The binder covers a patch of GrlR, a negative regulator of type III secretion from Propionispira, where strand residues lie beside loops bearing hydrophobic side chains. All structures and outcomes here are computed, so every effect on binding is a prediction, not a measurement.

Target sequence: MEKSLWSVDFHSHDLSFGSGIVAFIENTVVGGDLSFYYVGTYSEKNDELSATVTITQFSPGISVFGQLKECTVIITGKRENSKISFSGYVDQHPELEVVAYMEKLTNI

The binder is a nanobody, numbered sequentially along its chain rather than by an antibody scheme.

Starting sequence: QVQLVESGGGLVQAGGSLRLSCAASGRTDGLKLGGWFRQAPGKEREFVAVVTWSGGYTDYAHSVKGRFTISRDNAKNTVYLQMNSLKPEDTAVYYCAVLRRNDYGGDEEYWGQGTQVTVSS

Predicted structure:
């Protein structure tokens, strides 16, 4: 996957939890929003993406993750041109489903 | 703007119960999460409980699971914490917090001023 910057909008329990920015750099995915930063790895095969991403709260506050300031999401997605749809779950709380929609902003 | 007013704190003997209330007023459209935190003297503020405003998901700190119950009444825009089987270790200032979606799609946090809970042995 090319080095690139993407917008992301993600949801859990049918609630939008905000928008952020994500970069794909080699095998690494990194990003953040107003409250959390993301660091993970990804792989791509035939327009299918798999990622394991650690999400860490850097600003104190109330969170759906409750006691966890850090959680791991396990997600898979399909790329269609400049868009990716991800779905998956939180490893520590598999009942928490995650959906993310991404749009490409620019190559790096 | 959301204002939070906590009530229901006080002095209670070990083994007793208290119910905390947190009433939200002002811009109460778009509330997404309600929660309780506590801070004991000389300690960092710690998570106690959280509930989604829809009521579909709750979570608790391990130290309070089975003793505390978080709930909400959306008609009154109020979050509750039922505290049973209280221990001296539960002594702290309890803070209410809410998360609200603003008109621009971002999230805003609001905090109450806190209510003291003291559990005597």
């Amino acid at each position: 996957m090319e080095k690139s910057l993407w917008s992301v909008d993600f949801h859990s329990h049918d609630l939008s939890f905000g928008s952020g920015i994500v970069a794909f750099i080699e095998n690494t995915v990194v990003g953040g929003d107003l409250s959390f930063y993301y660091v993970g790895t990804y792989s791509e095969k035939n327009d299918e993406l798999s990622a394991t991403v650690t999400i860490t709260q850097f600003s104190p506050g109330i969170s759906v993750f409750g006691q966890l300031k850090e959680c791991t999401v396990i997600i898979t997605g399909k790329r269609e041109n400049s868009k990716i749809s991800f779905s998956g779950y939180v490893d520590q709380h598999p009942e928490l489903e995650v959906v993310a929609y991404m749009e490409k902003l620019t190559n790096i | 703007q959301v204002q939070l007013v906590e009530s229901g704190g006080g002095l209670v003997q070990a083994g007793g119960s208290l119910r905390l209330s947190c009433a939200a007023s002002g811009r109460t459209d778009g509330l997404k999460l309600g929660g309780w935190f506590r801070q004991a003297p000389g300690k960092e503020r710690e998570f106690v409980a959280v509930v989604t405003w829809s009521g579909g998901y709750t979570d608790y700190a391990h130290s309070v699971k089975g003793r505390f119950t978080i709930s909400r009444d959306n008609a009154k825009n109020t979050v509750y914490l039922q505290m049973n089987s209280l221990k001296p270790e539960d002594t702290a200032v309890y803070y209410c917090a809410v998360l609200r979606r603003n008109d621009y799609g971002g999230d805003e946090e609001y905090w109450g001023q806190g209510t003291q809970v003291t559990v005597s042995s």

At the start, binder F37, V50, A97, L99 and E109 gather around target I62, while binder K32 and R101 hydrogen-bond to target S16. Each mutant is made from the current lead, the best design so far, and compared with it.

## Neighbours in CDR1

What does L33Y/G34M do to the starting design? It comes out behind in the prediction. Binder L33 rests against target I62, S63 and V64, and G34 only grazes I62. The mutant cannot be placed confidently; crowding is plausible, but neither edit is tested alone.

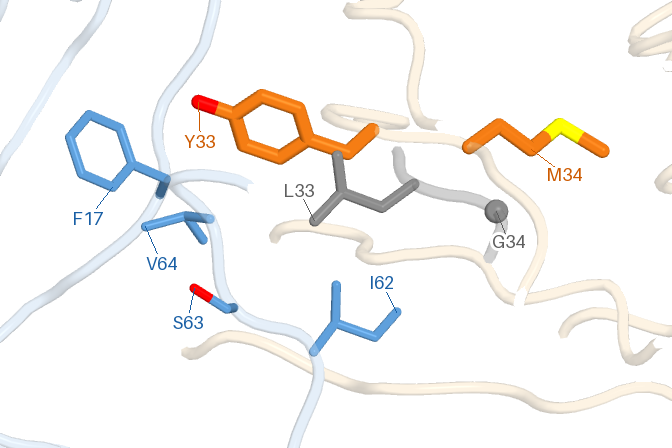
L33Y/G34M near target F17, I62, S63 and V64, with old side chains gray, new ones orange and target residues blue. Throughout, dashed lines are the polar contacts of just the one model drawn; some don't hold up in repeat predictions, and the text doesn't count them.

## Tryptophan in CDR2

How does Y57W fare? It is predicted to strengthen binding and becomes the current lead. The tryptophan keeps tyrosine's contacts with target V64 and L96 and adds H13 and F65, so its broader ring probably covers this largely hydrophobic surface better. Binder D59 also gains a hydrogen bond to the target Q67 backbone, though K32 and R101 lose some packing.

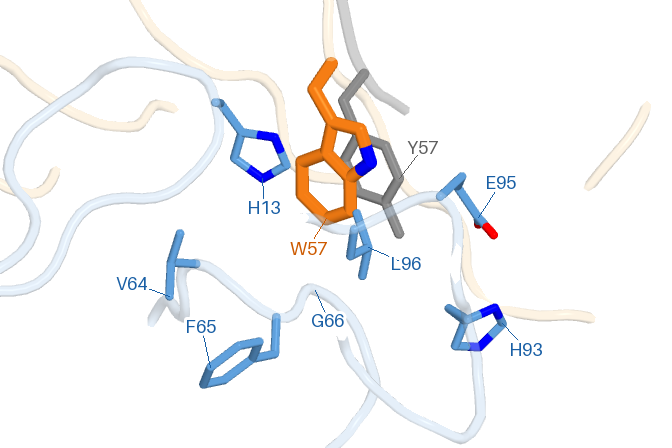
Y57W beside target H13, V64, F65 and L96.

## Isoleucine and serine

What follows from L33I/L99S? The mutant is a far poorer predicted binder, with no reliable pose. Both original leucines touch target I62. Branching at 33 could disturb that fit, and a small polar serine at 99 could leave it uncovered.

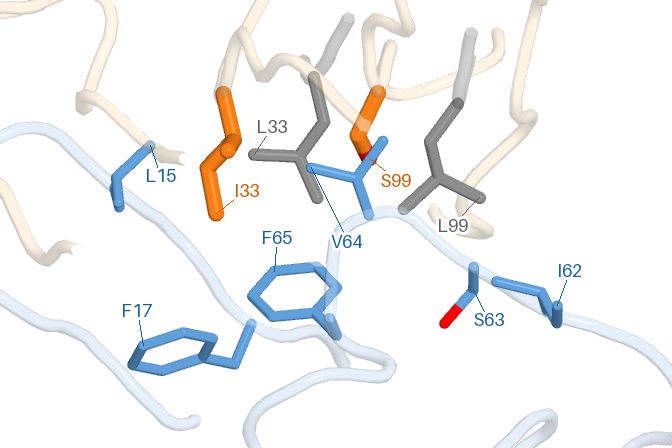
L33I/L99S near target F17, I62, S63 and V64.

## A glycine in CDR2

Does G56S matter? It is predicted to be beneficial and is carried forward. Neither residue touches the target steadily, so contacts do not explain the gain.

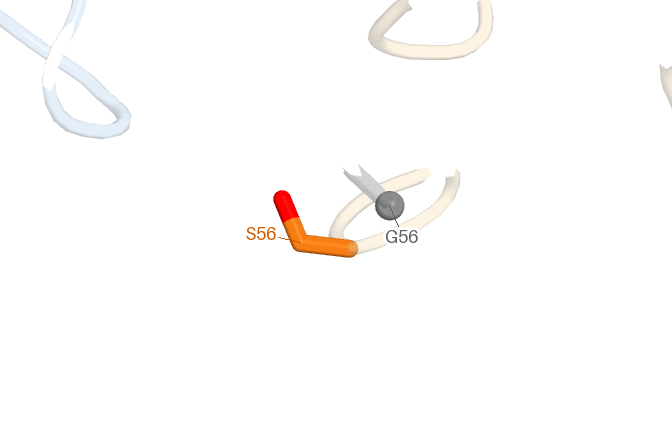
G56S, with no target residue close enough to draw.

## Tyrosine and aspartate

Where does L33Y/E109D land? It falls far behind in the prediction and has no dependable pose. In the current lead, binder L33 touches target I62 and S63, while E109 lies against G61 and I62 and hydrogen-bonds to the I62 backbone. The shorter aspartate may not reach, though the tyrosine could equally be responsible.

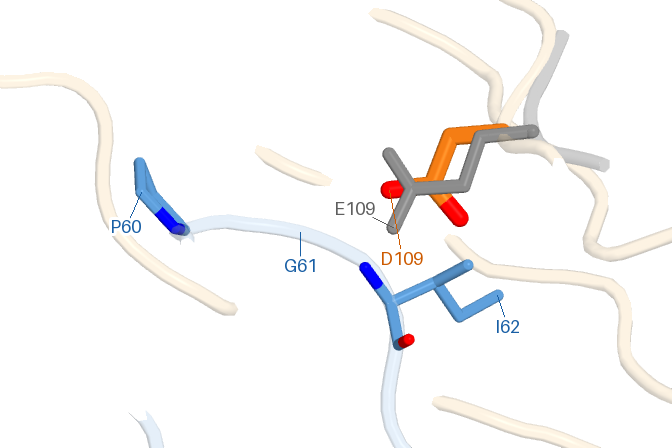
E109D, overlaid on the earlier pose, beside target P60, G61 and I62.

## Phenylalanine at 57

What happens with W57F? It is inferior by the score. Phenylalanine retains target V64 and L96 and picks up E95, but gives up H13, F65 and G66. A single ring seems too small to span the patch.

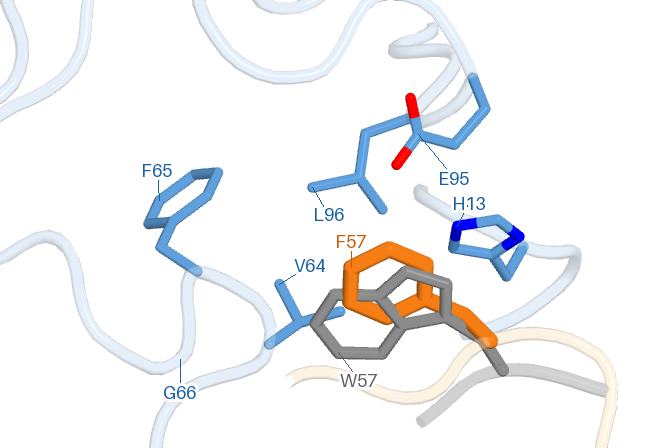
W57F among target H13, V64, F65, G66, E95 and L96.

## Phenylalanine at 99

And the same ring in CDR3, as L99F? This edit is predicted to weaken binding greatly, leaving no confident placement. Leucine sits against target I62, and a rigid, bulkier ring probably does not fit that space despite being hydrophobic.

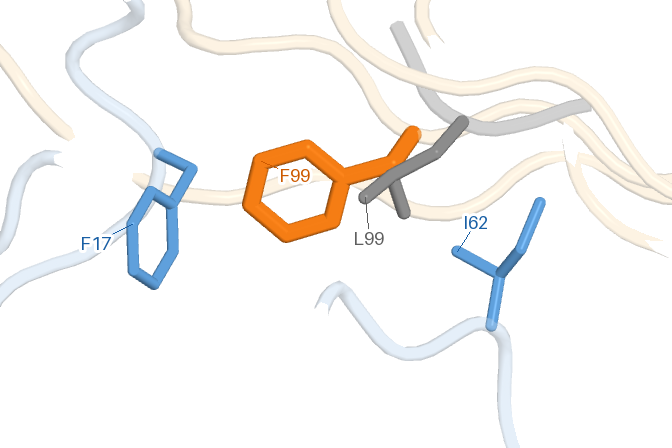
L99F near target F17 and I62.

## An amide at 57

How does W57N compare? It is predicted to be strongly deleterious, and its pose is uncertain. A small polar amide presumably cannot replace the ring that stretches from target H13 across V64, F65 and G66 to L96.

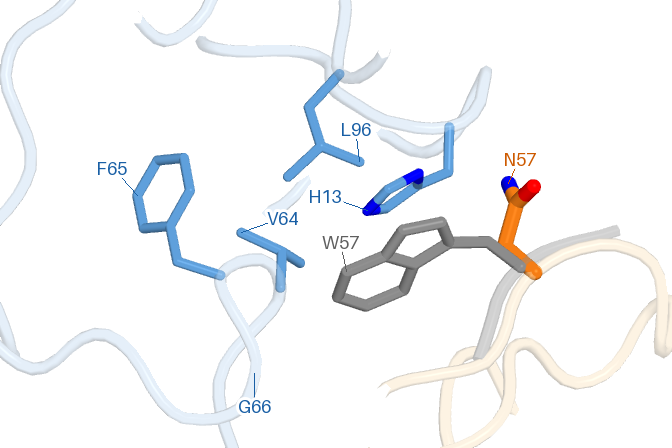
W57N, overlaid on the earlier pose, with target H13, V64, F65, G66 and L96.

## Tyrosine at 57

With S56 now present, what does W57Y do? It gives a poorer predicted binder. Tyrosine holds target H13, V64 and L96 but misses F65 and G66, as phenylalanine did. Reaching that stretch of loop appears to take tryptophan's fused rings.

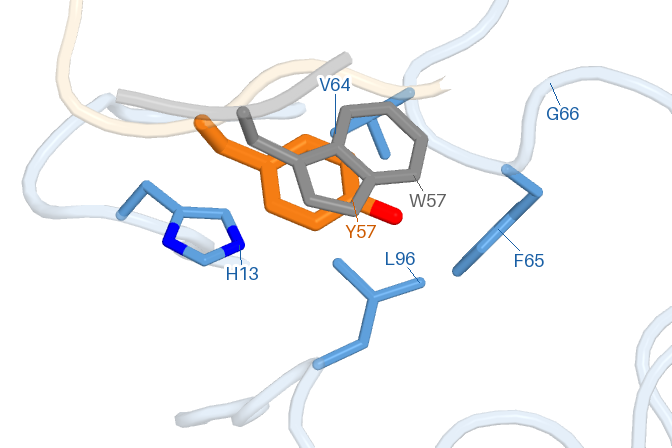
W57Y beside target H13, V64, F65, G66 and L96.

## Valine and tyrosine

What is the effect of G34V/D107Y? The pair is predicted to weaken binding. Aspartate at 107 touches only target F17, whereas tyrosine also meets L15 and S16 and hydrogen-bonds to the S16 backbone. However, binder K32 loses its own bond to that backbone and its F17 contact, L33 leaves S63, and V34 finds no steady partner. New contacts may simply displace old ones.

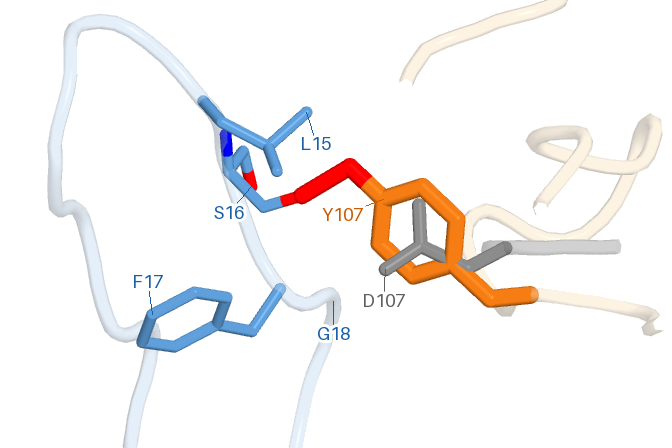
D107Y beside target L15, S16, F17 and G18.

## Positions 52 and 99

How does T52V/L99F turn out? It is far inferior by the score, without a trustworthy pose. Binder T52 contacts target H13 in the current lead, and L99 contacts I62. L99F alone already causes a large predicted drop, so little can be learned about the valine.

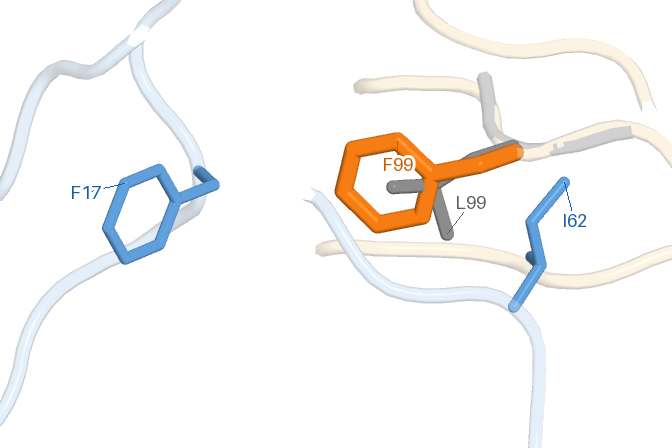
L99F, overlaid on the earlier pose, near target F17 and I62.

## A pair of tryptophans

What about G34W/L99W? The prediction puts it far behind, and no pose is convincing. Both replaced residues border target I62, where two large rings probably overfill the space, although their separate effects are unknown.

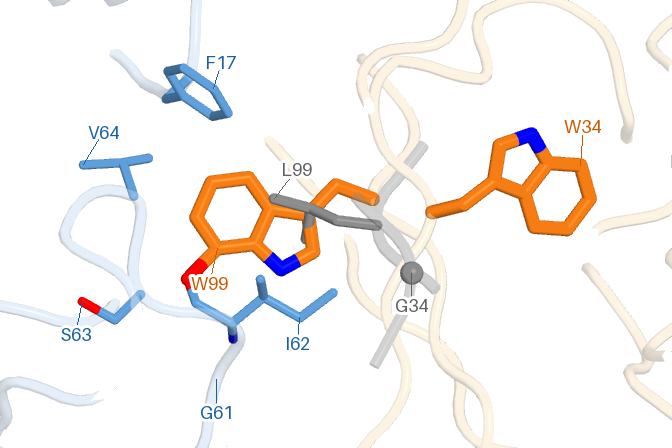
G34W/L99W near target F17, G61, I62, S63 and V64.

## Positions 32 and 52

What comes of K32T/T52Y? It is a better predicted binder and becomes the current lead. Threonine at 32 only brushes target L15, S16 and F17, surrendering lysine's packing and hydrogen bond. Tyrosine at 52 trades target H13 for L15, F17 and L96, and hydrogen-bonds to the V64 backbone.

Binder S56 now meets H13, while W57 leaves it to touch H93 and hydrogen-bond to E95. Binder L33 and V50 lose contacts with S63 and I62, respectively. The smaller threonine may make room for the tyrosine, but neither edit can be credited alone.

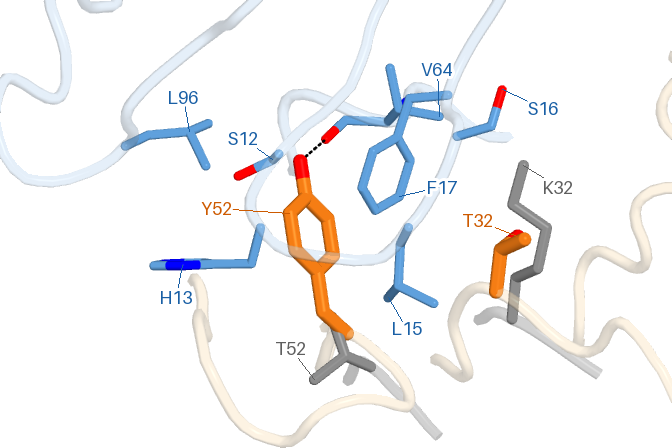
K32T/T52Y among target H13, L15, S16, F17, V64 and L96.

## Tyrosine at 32

How does T32Y change things? It is predicted to be deleterious. The ring settles on target L15 alone, where threonine lightly touches L15, S16 and F17. With binder Y52 already covering L15 and F17, another ring may have little to add.

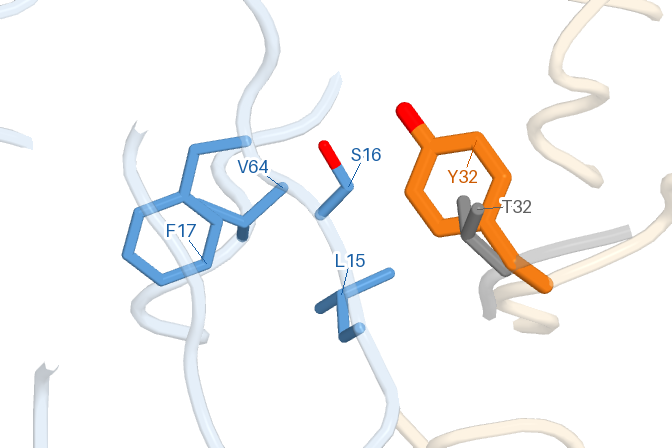
T32Y near target L15, S16, F17 and V64.

## Leucine in CDR3

Where does D107L stand? It comes out ahead in the prediction and is kept. Aspartate by now only skims target F17, whereas leucine packs against it, and a nonpolar side chain likely suits that ring better than a charge. Binder T32 also settles on F17, and G105 forms a backbone-to-backbone hydrogen bond with target S19. Binder R101 loses F17, and L33 loses I62.

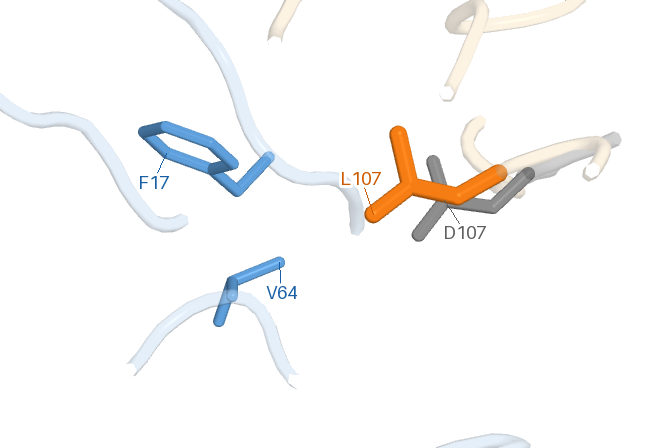
D107L beside target F17 and V64.

## A basic residue in CDR3

What does R101K bring? It is predicted to be neutral, so arginine stays. Lysine keeps the positive charge and the packing against target S16, adds G18 and drops the S16 hydrogen bond, which therefore seems dispensable.

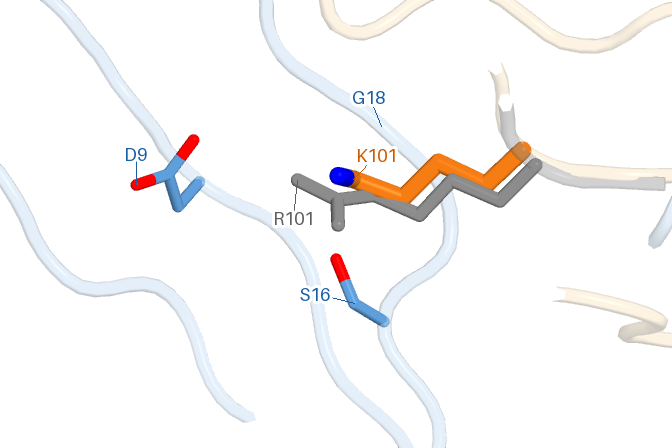
R101K near target D9, S16 and G18.

## Positions 32 and 107

How does T32I/L107F perform? It is inferior by the score. Isoleucine touches target F17 just as threonine does, but phenylalanine leaves F17 for S35 and V64. Binder G105 loses its bond to S19, and D59 its packing against G66. The ring may shift CDR3, though the edits are not separated.

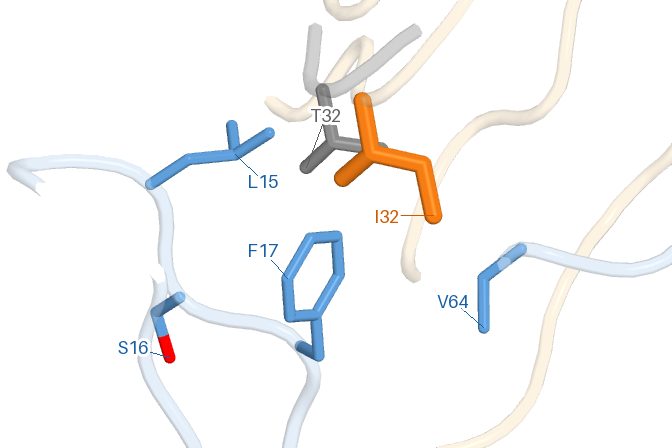
T32I near target L15, S16, F17 and V64.

## What the target wants

The best design carries K32T/T52Y/G56S/Y57W/D107L. It is a far better predicted binder than the start, with a confidently modelled interface.

Final sequence: QVQLVESGGGLVQAGGSLRLSCAASGRTDGLTLGGWFRQAPGKEREFVAVVYWSGSWTDYAHSVKGRFTISRDNAKNTVYLQMNSLKPEDTAVYYCAVLRRNDYGGLEEYWGQGTQVTVSS

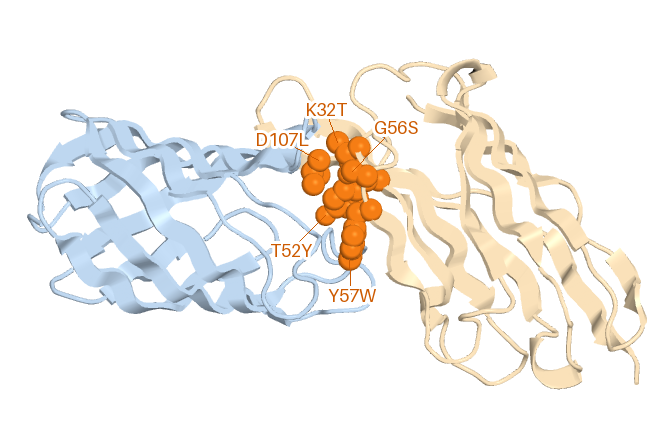
The final complex, with the target pale blue, the binder pale orange and side chains changed from the start as orange spheres.

The predictions favor tryptophan at binder 57, spread over target F65, G66, H93, E95 and L96, with serine beside it at 56. They favor tyrosine at 52 paired with a small threonine at 32 over target L15 and F17, and leucine at 107 against F17. Binder D59 and Y60 add hydrogen bonds to target Q67, and either arginine or lysine serves at 101.

Around target I62, the predictions favor keeping binder L99 and its fellow contacts F37, E109 and W111. They disfavor smaller side chains at 57 and aromatic rings at 32 and 99. Mutants that alter 33, 34 or 109, or put a ring at 107, all fall behind too, but those edits are only tested in pairs, so the case against them is less certain.